The target, a two-component system response regulator from Hyphomicrobiales, poses a problem of mixed chemistry. Its site combines nonpolar side chains, which favor burial, with charged groups and exposed backbone, which need polar partners when a binder displaces water. The binder is a helical miniprotein of 78 residues. All complexes here are modeled, and all binding outcomes are predicted rather than measured.

Target sequence, possibly a single domain: MKIFMVVDDSPVIRKVLKRILEDMDIVVVEASDITQARQMCAQSMPDGILVDWDLPGDDSIEFISWLSPKMKDHGGKILYCTSELLVVEMTKAKRAGADGFLLKPFDRQIIERKMLEFGILETALNAA

Starting binder sequence: SIEAELRRLLRIKQELVDQVFDLLSENLEFFPRHAAAHGDNPAVAKTPHERRVYRRYRALKSAFDAVVAEMDRLRALQ

The predicted pose of the binder on its target:
Amino acid sequence: MKIFMVVDDSPVIRKVLKRILEDMDIVVVEASDITQARQMCAQSMPDGILVDWDLPGDDSIEFISWLSPKMKDHGGKILYCTSELLVVEMTKAKRAGADGFLLKPFDRQIIERKMLEFGILETALNAA
Amino acid sequence: SIEAELRRLLRIKQELVDQVFDLLSENLEFFPRHAAAHGDNPAVAKTPHERRVYRRYRALKSAFDAVVAEMDRLRALQ
């Protein structure tokens, strides 16, 4: 069973992602800020993590830089999330160690495709 | 329906962003911070390879903007 962490200050976004991912039998853990996310990652590394670009009072790129070597050792993947096409931020996120990119808004099919690409979801759910 | 078309366009929008991300990942040295901030300036691309990469980015950006514009038009009809 895979664990996915959602780091986003929006309760609505976290609830939507939680419902989508739990329907895929993925265990979801939530963090509303980077301080909480760091503490949770120190206790247990997730198999994937979504990091929102716009976290009040926090530097998402710095967090990804800190996280990336630890996630690589764990075999986990980092997804950077924005609401706009932001070439400068996307470049910074990739340099920091992000493995993929998600644009808001999204739907179930978009999330499912990302989980397959990351290896968190194996073969389409219908293959079970 | 408008909702079905919006969902289709949403997925195309994400696919275009993924292609931009892949292009950036393969060409990090071409997209320096200051060049990316200049956006659409073709003079930034100095070599034939850089010009091909820049043209690819411009095509993806144009397609992305068109999808966003169509989604905005459809939302206004609701």

Each variant is made from the running best, initially the starting binder, and compared with it. Replacements carry forward only when a variant ranks higher.

## Variant 1: R11P, Y57S, F64M

Together, R11P, Y57S and F64M rank far lower. In binder helix 1, R11 forms a salt bridge with target D107 and a hydrogen bond to target Q109. Proline makes neither and may also strain the helix. In helix 3, S57 loses the tyrosine's contact with target V87, while M64 keeps target L85 but loses L103. Any of these losses could contribute.

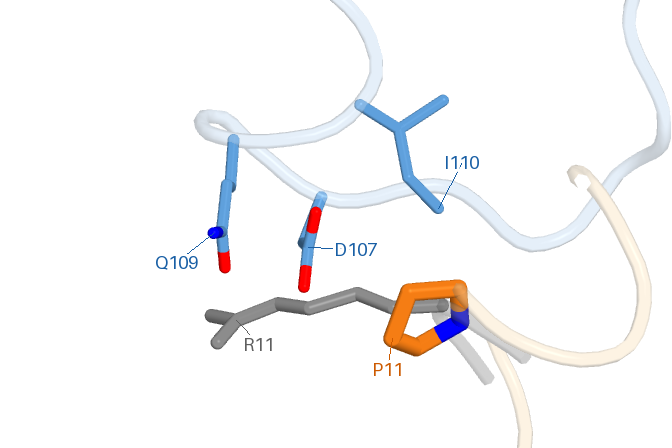
R11P beside target D107, Q109 and I110, with the old side chain gray, the new one orange and target residues blue. Dashes in these pictures mark polar contacts in a single prediction; the description keeps to bonds found in a majority of the models.

## Variant 2: F64I

F64I alone ranks lower. The phenylalanine rests against target L85 and L103, whereas isoleucine only grazes L85. Both are nonpolar, so the ring's reach and shape probably make the difference.

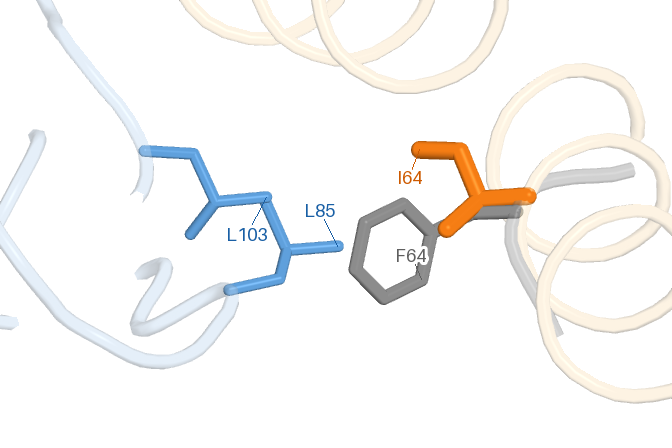
F64I with target L85 and L103.

## Variant 3: D18N, F21I, F64M

Combining D18N, F21I and F64M lowers the rank sharply. In the running best, D18 pairs with target K114 near the like-charged E117, and F21 lies across target M90, K94 and D99 through F101. The replacements remove a charge and two aromatic rings, but the variant cannot be placed reliably on the target, so its contacts are unknown.

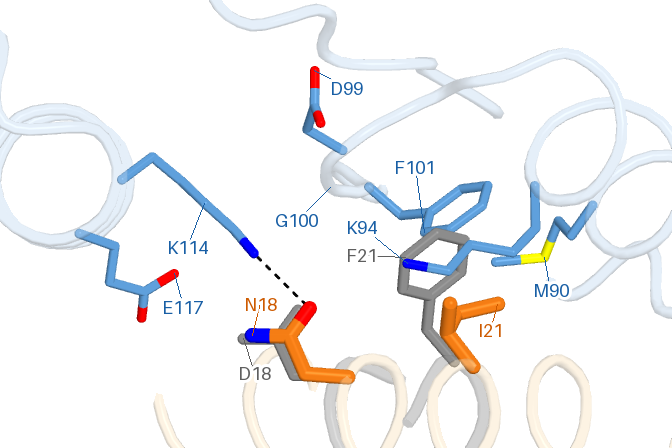
F21I and D18N with target residues including M90, K94, F101, K114 and E117.

## Variant 4: A36M

A36M leaves the rank about the same. Neither residue at this helix 2 position makes a lasting target contact, so the added nonpolar surface appears to go unused.

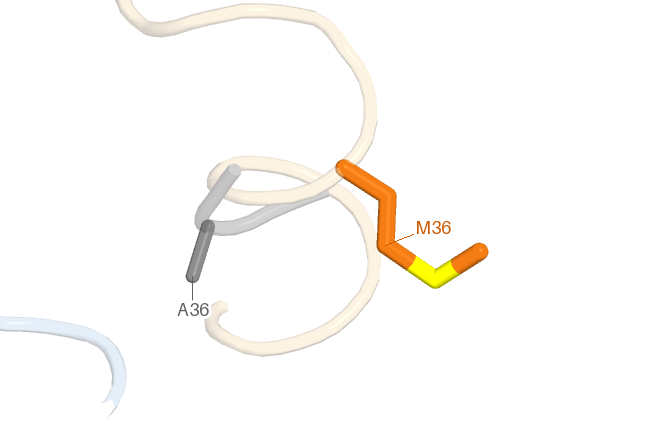
A36M, with the old binder overlaid on the new pose and no target residue close enough to draw.

## Variant 5: L10Y

The L10Y variant ranks about level with the running best. Leucine in helix 1 touches target P105, F106, D107 and I110, while tyrosine retains only P105. The contacts do not explain why this loss is tolerated.

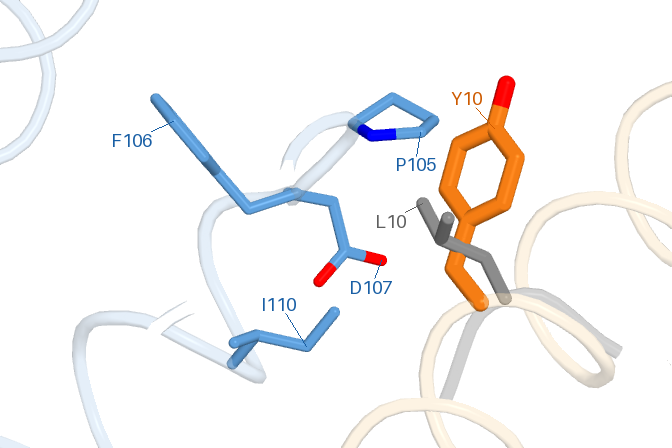
L10Y beside target P105, F106, D107 and I110.

## Variant 6: R33N

With R33N, the rank is essentially unchanged. The replacement removes a positive charge from helix 2, at a position where neither side chain steadily engages the target.

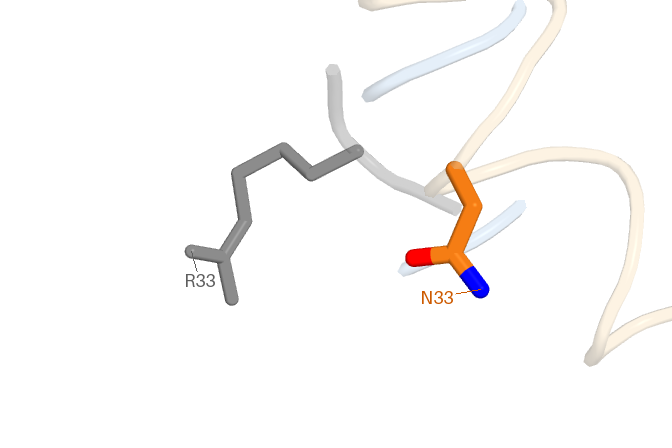
R33N, with the old binder superimposed on the new pose and no target residue near enough to show.

## Variant 7: K13R

K13R ranks higher and becomes the running best. Like lysine, arginine at this helix 1 position lies against target L103, but it also forms hydrogen bonds to the backbone of target K104 and P105. Since the charge is unchanged, the gain probably comes from the guanidinium group, whose reach and spread of donors suit backbone carbonyls.

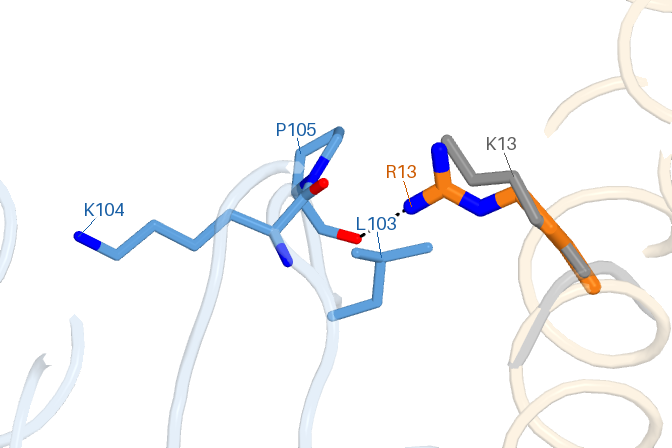
K13R with target L103, K104 and P105.

## Variant 8: R7E

R7E makes little difference to the rank. The helix 1 arginine only brushes target D107, and glutamate has no stable partner. Even a charge reversal seems tolerable at this edge of the interface.

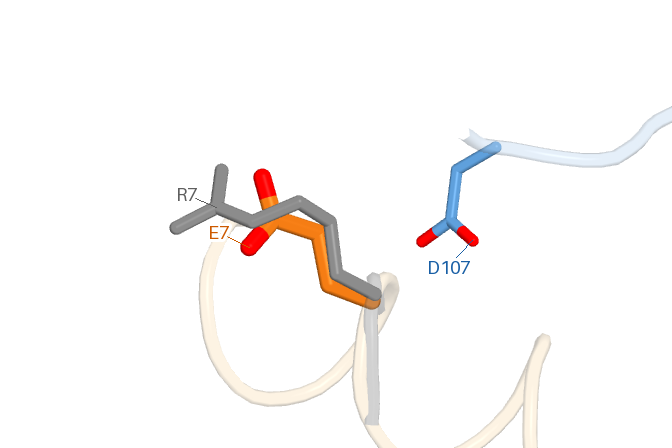
R7E near target D107.

## Variant 9: R13I, E29W, K61I

The variant carrying R13I, E29W and K61I ranks lower. I13 cannot make arginine's hydrogen bonds and scarcely reaches target L103. In helix 2, W29 loses a marginal contact with target R95, and in helix 3, I61 only skims target L85, where lysine rests. Other contacts shift in both directions. Variant 7 makes the loss of R13 a likely contributor, though its share is not isolated here.

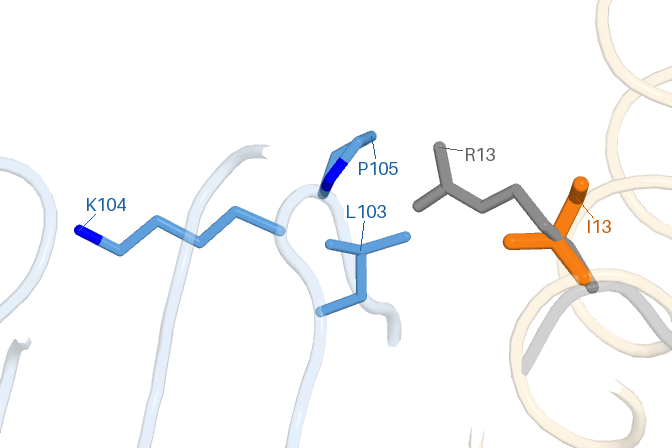
R13I beside target L103, K104 and P105.

## Variant 10: R7Q, R13K, E29D

R7Q, R13K and E29D together lower the rank. Q7 has no steady contact, and K13 keeps target L103 but loses the backbone hydrogen bonds. New salt bridges join binder D29 to target R95 and binder D18 to target R113. Because R13K reverses variant 7, a reasonable inference is that these ion pairs fail to repay the lost hydrogen bonds.

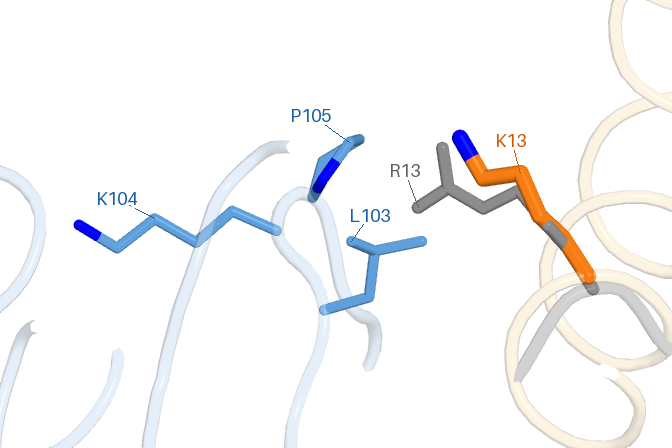
R13K with target L103, K104 and P105.

## Variant 11: V17R, L24G

With V17R and L24G, the design ranks far lower. In helix 1, V17 covers target F101 and L103, and L24 meets target M90. Arginine may force a bulky charge into a nonpolar patch, while glycine removes a side chain and tends to weaken helices. The modeled pose is too uncertain to confirm either explanation.

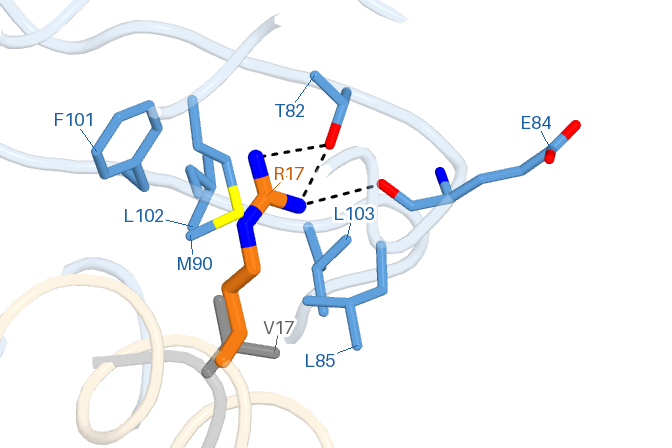
V17R among target residues including L85, M90, F101 and L103.

## Variant 12: S25A

S25A ranks about the same. Both serine and alanine at this helix 1 position touch target K94, suggesting that the hydroxyl is dispensable. Elsewhere, binder F21 gains target A98 while binder A35 loses target V88.

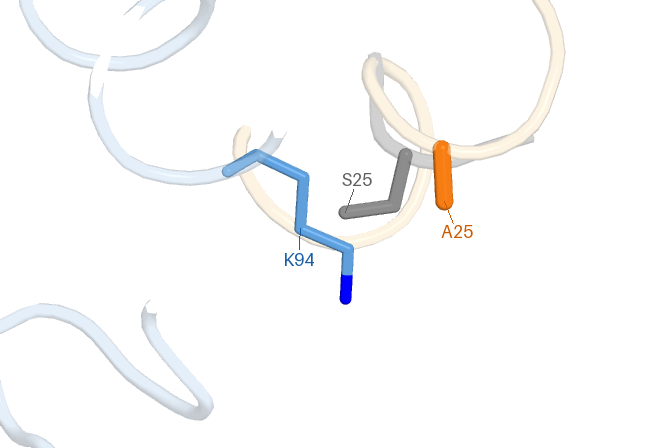
S25A next to target K94.

## Variant 13: E15A

The rank holds roughly steady with E15A. Alanine gives up a salt bridge from helix 1 to target R113. That pair may be worth little, as is common when water competes for surface charges.

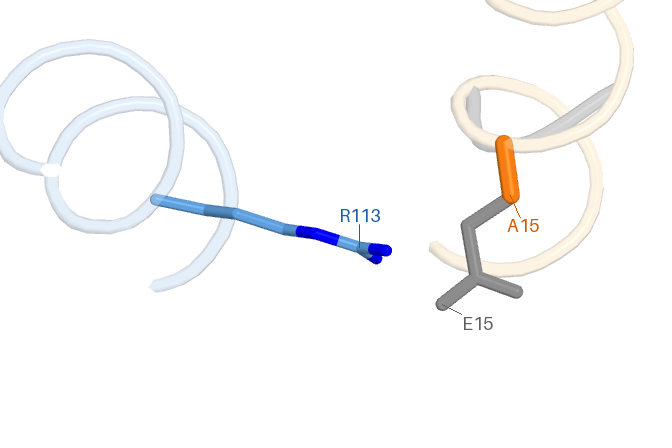
E15A near target R113.

## Variant 14: L24I, P32E

The pair L24I and P32E ranks higher, and both join R13 in the running best. I24 keeps the contact with target M90 and adds T91. In helix 2, E32 preserves proline's contact with target T91 and forms a salt bridge with target R95, although binder L28 loses its backbone hydrogen bond to that arginine. Broader packing, charge pairing and removal of a helical proline could each help, and this variant does not separate them.

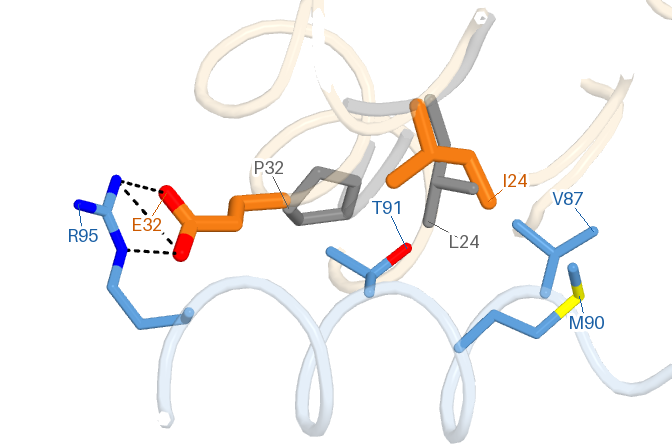
L24I and P32E with target V87, M90, T91 and R95.

## Variant 15: E15R, H34L, G39L

Adding E15R, H34L and G39L raises the rank, so all three carry forward. E15 by now only grazes target R113, and R15 has no lasting contact. Neither residue at position 34 in helix 2 engages the target steadily. In the binder loop, however, L39 settles against target V87 and V88, where glycine offers no side chain. Covering these valines is a plausible source of the gain, though the other replacements may contribute indirectly.

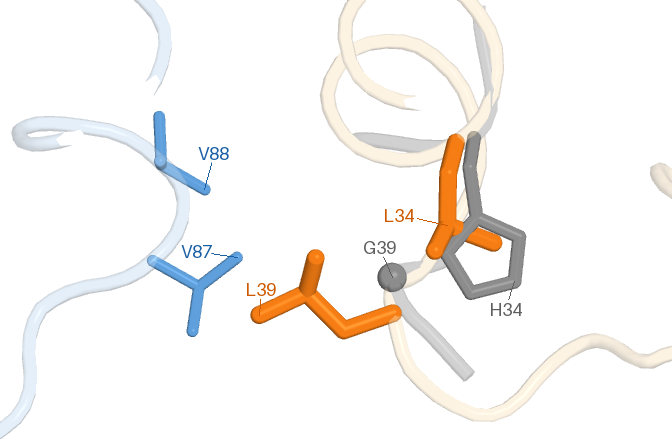
G39L and H34L with target V87 and V88.

## Variant 16: L28I

L28I ranks on a par with the running best. In helix 2, isoleucine retains leucine's contacts with target K94 and R95 and adds T91, which binder E32 stops touching. The packing seems merely redistributed.

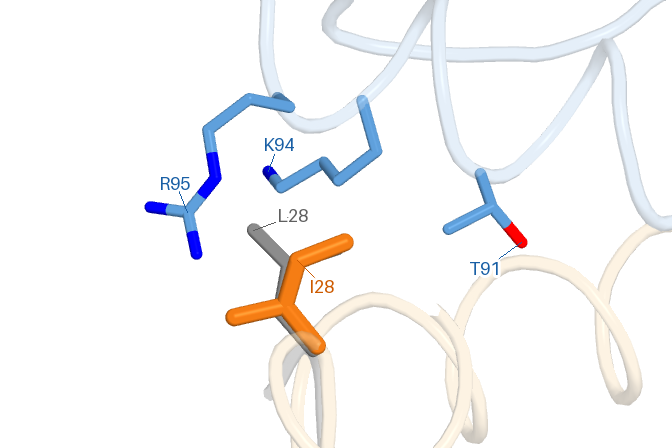
L28I beside target T91, K94 and R95.

## Variant 17: F21A, I24F, E32P

A lower rank follows from F21A, I24F and E32P. Of the broad target patch under F21, alanine keeps only F101. F24 extends to target K94 and F101 as well as M90 and T91, perhaps partly filling the vacancy. P32 touches target T91 and R95 but cannot form the salt bridge. Binder L28 regains its backbone hydrogen bond, yet it, V17 and V20 each lose packing. The relocated ring apparently does not offset the combined losses.

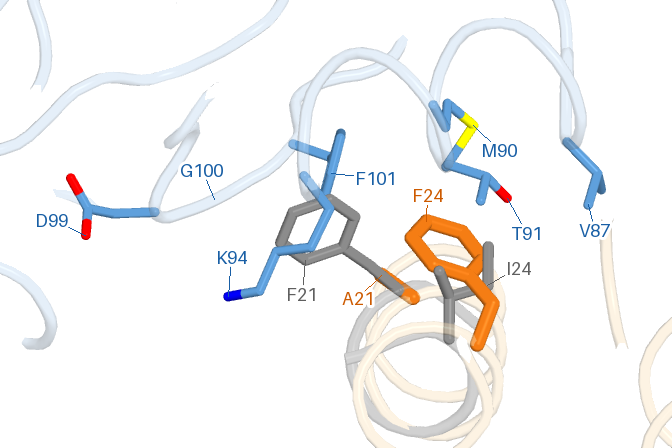
F21A and I24F with target residues including M90, T91, K94 and F101.

## The overall best

Variant 15 is the overall best. It carries K13R, E15R, L24I, P32E, H34L and G39L, ranks far higher than the start, and has a confidently predicted interface.

Its sequence: SIEAELRRLLRIRQRLVDQVFDLISENLEFFERLAAAHLDNPAVAKTPHERRVYRRYRALKSAFDAVVAEMDRLRALQ

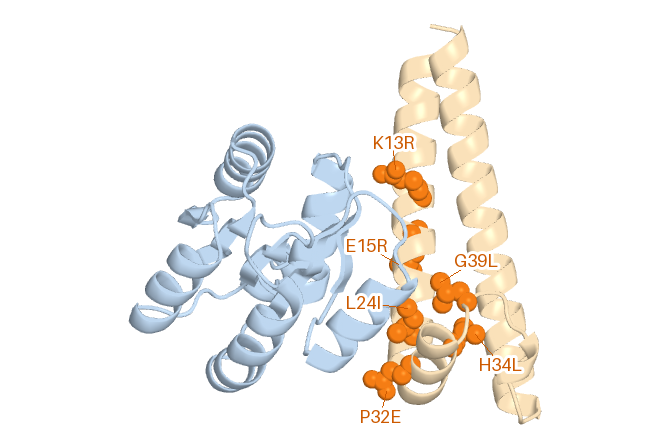
The whole final complex, with the target pale blue, the binder pale orange and side chains that differ from the start as orange spheres.

## What this target wants

The predictions favor a nonpolar center on binder helix 1, where V17, V20, aromatic F21 and I24 cover the target surface around M90 and F101. At binder position 64, phenylalanine reaches target L85 and L103 and is preferred to isoleucine. The best design also covers target V87 and V88 with binder F31, A35, L39 and Y57.

Around this center, the best-supported polar preference is arginine at binder position 13, bonding to the target backbone. Binder Q14, never varied, also bonds to backbone. Favored designs pair binder R11 with target D107, and acidic binder residues 18 and 32 with target K114 and R95, though none of these pairs is tested alone. Binder positions 7, 10, 15, 25, 28, 33 and 36 tolerate the single replacements tried.

The predictions argue against giving up R13 or F64. With less certainty, because these replacements come in groups, they also disfavor proline at binder position 11, a bulky charge at 17, a smaller side chain at 21 and glycine at 24.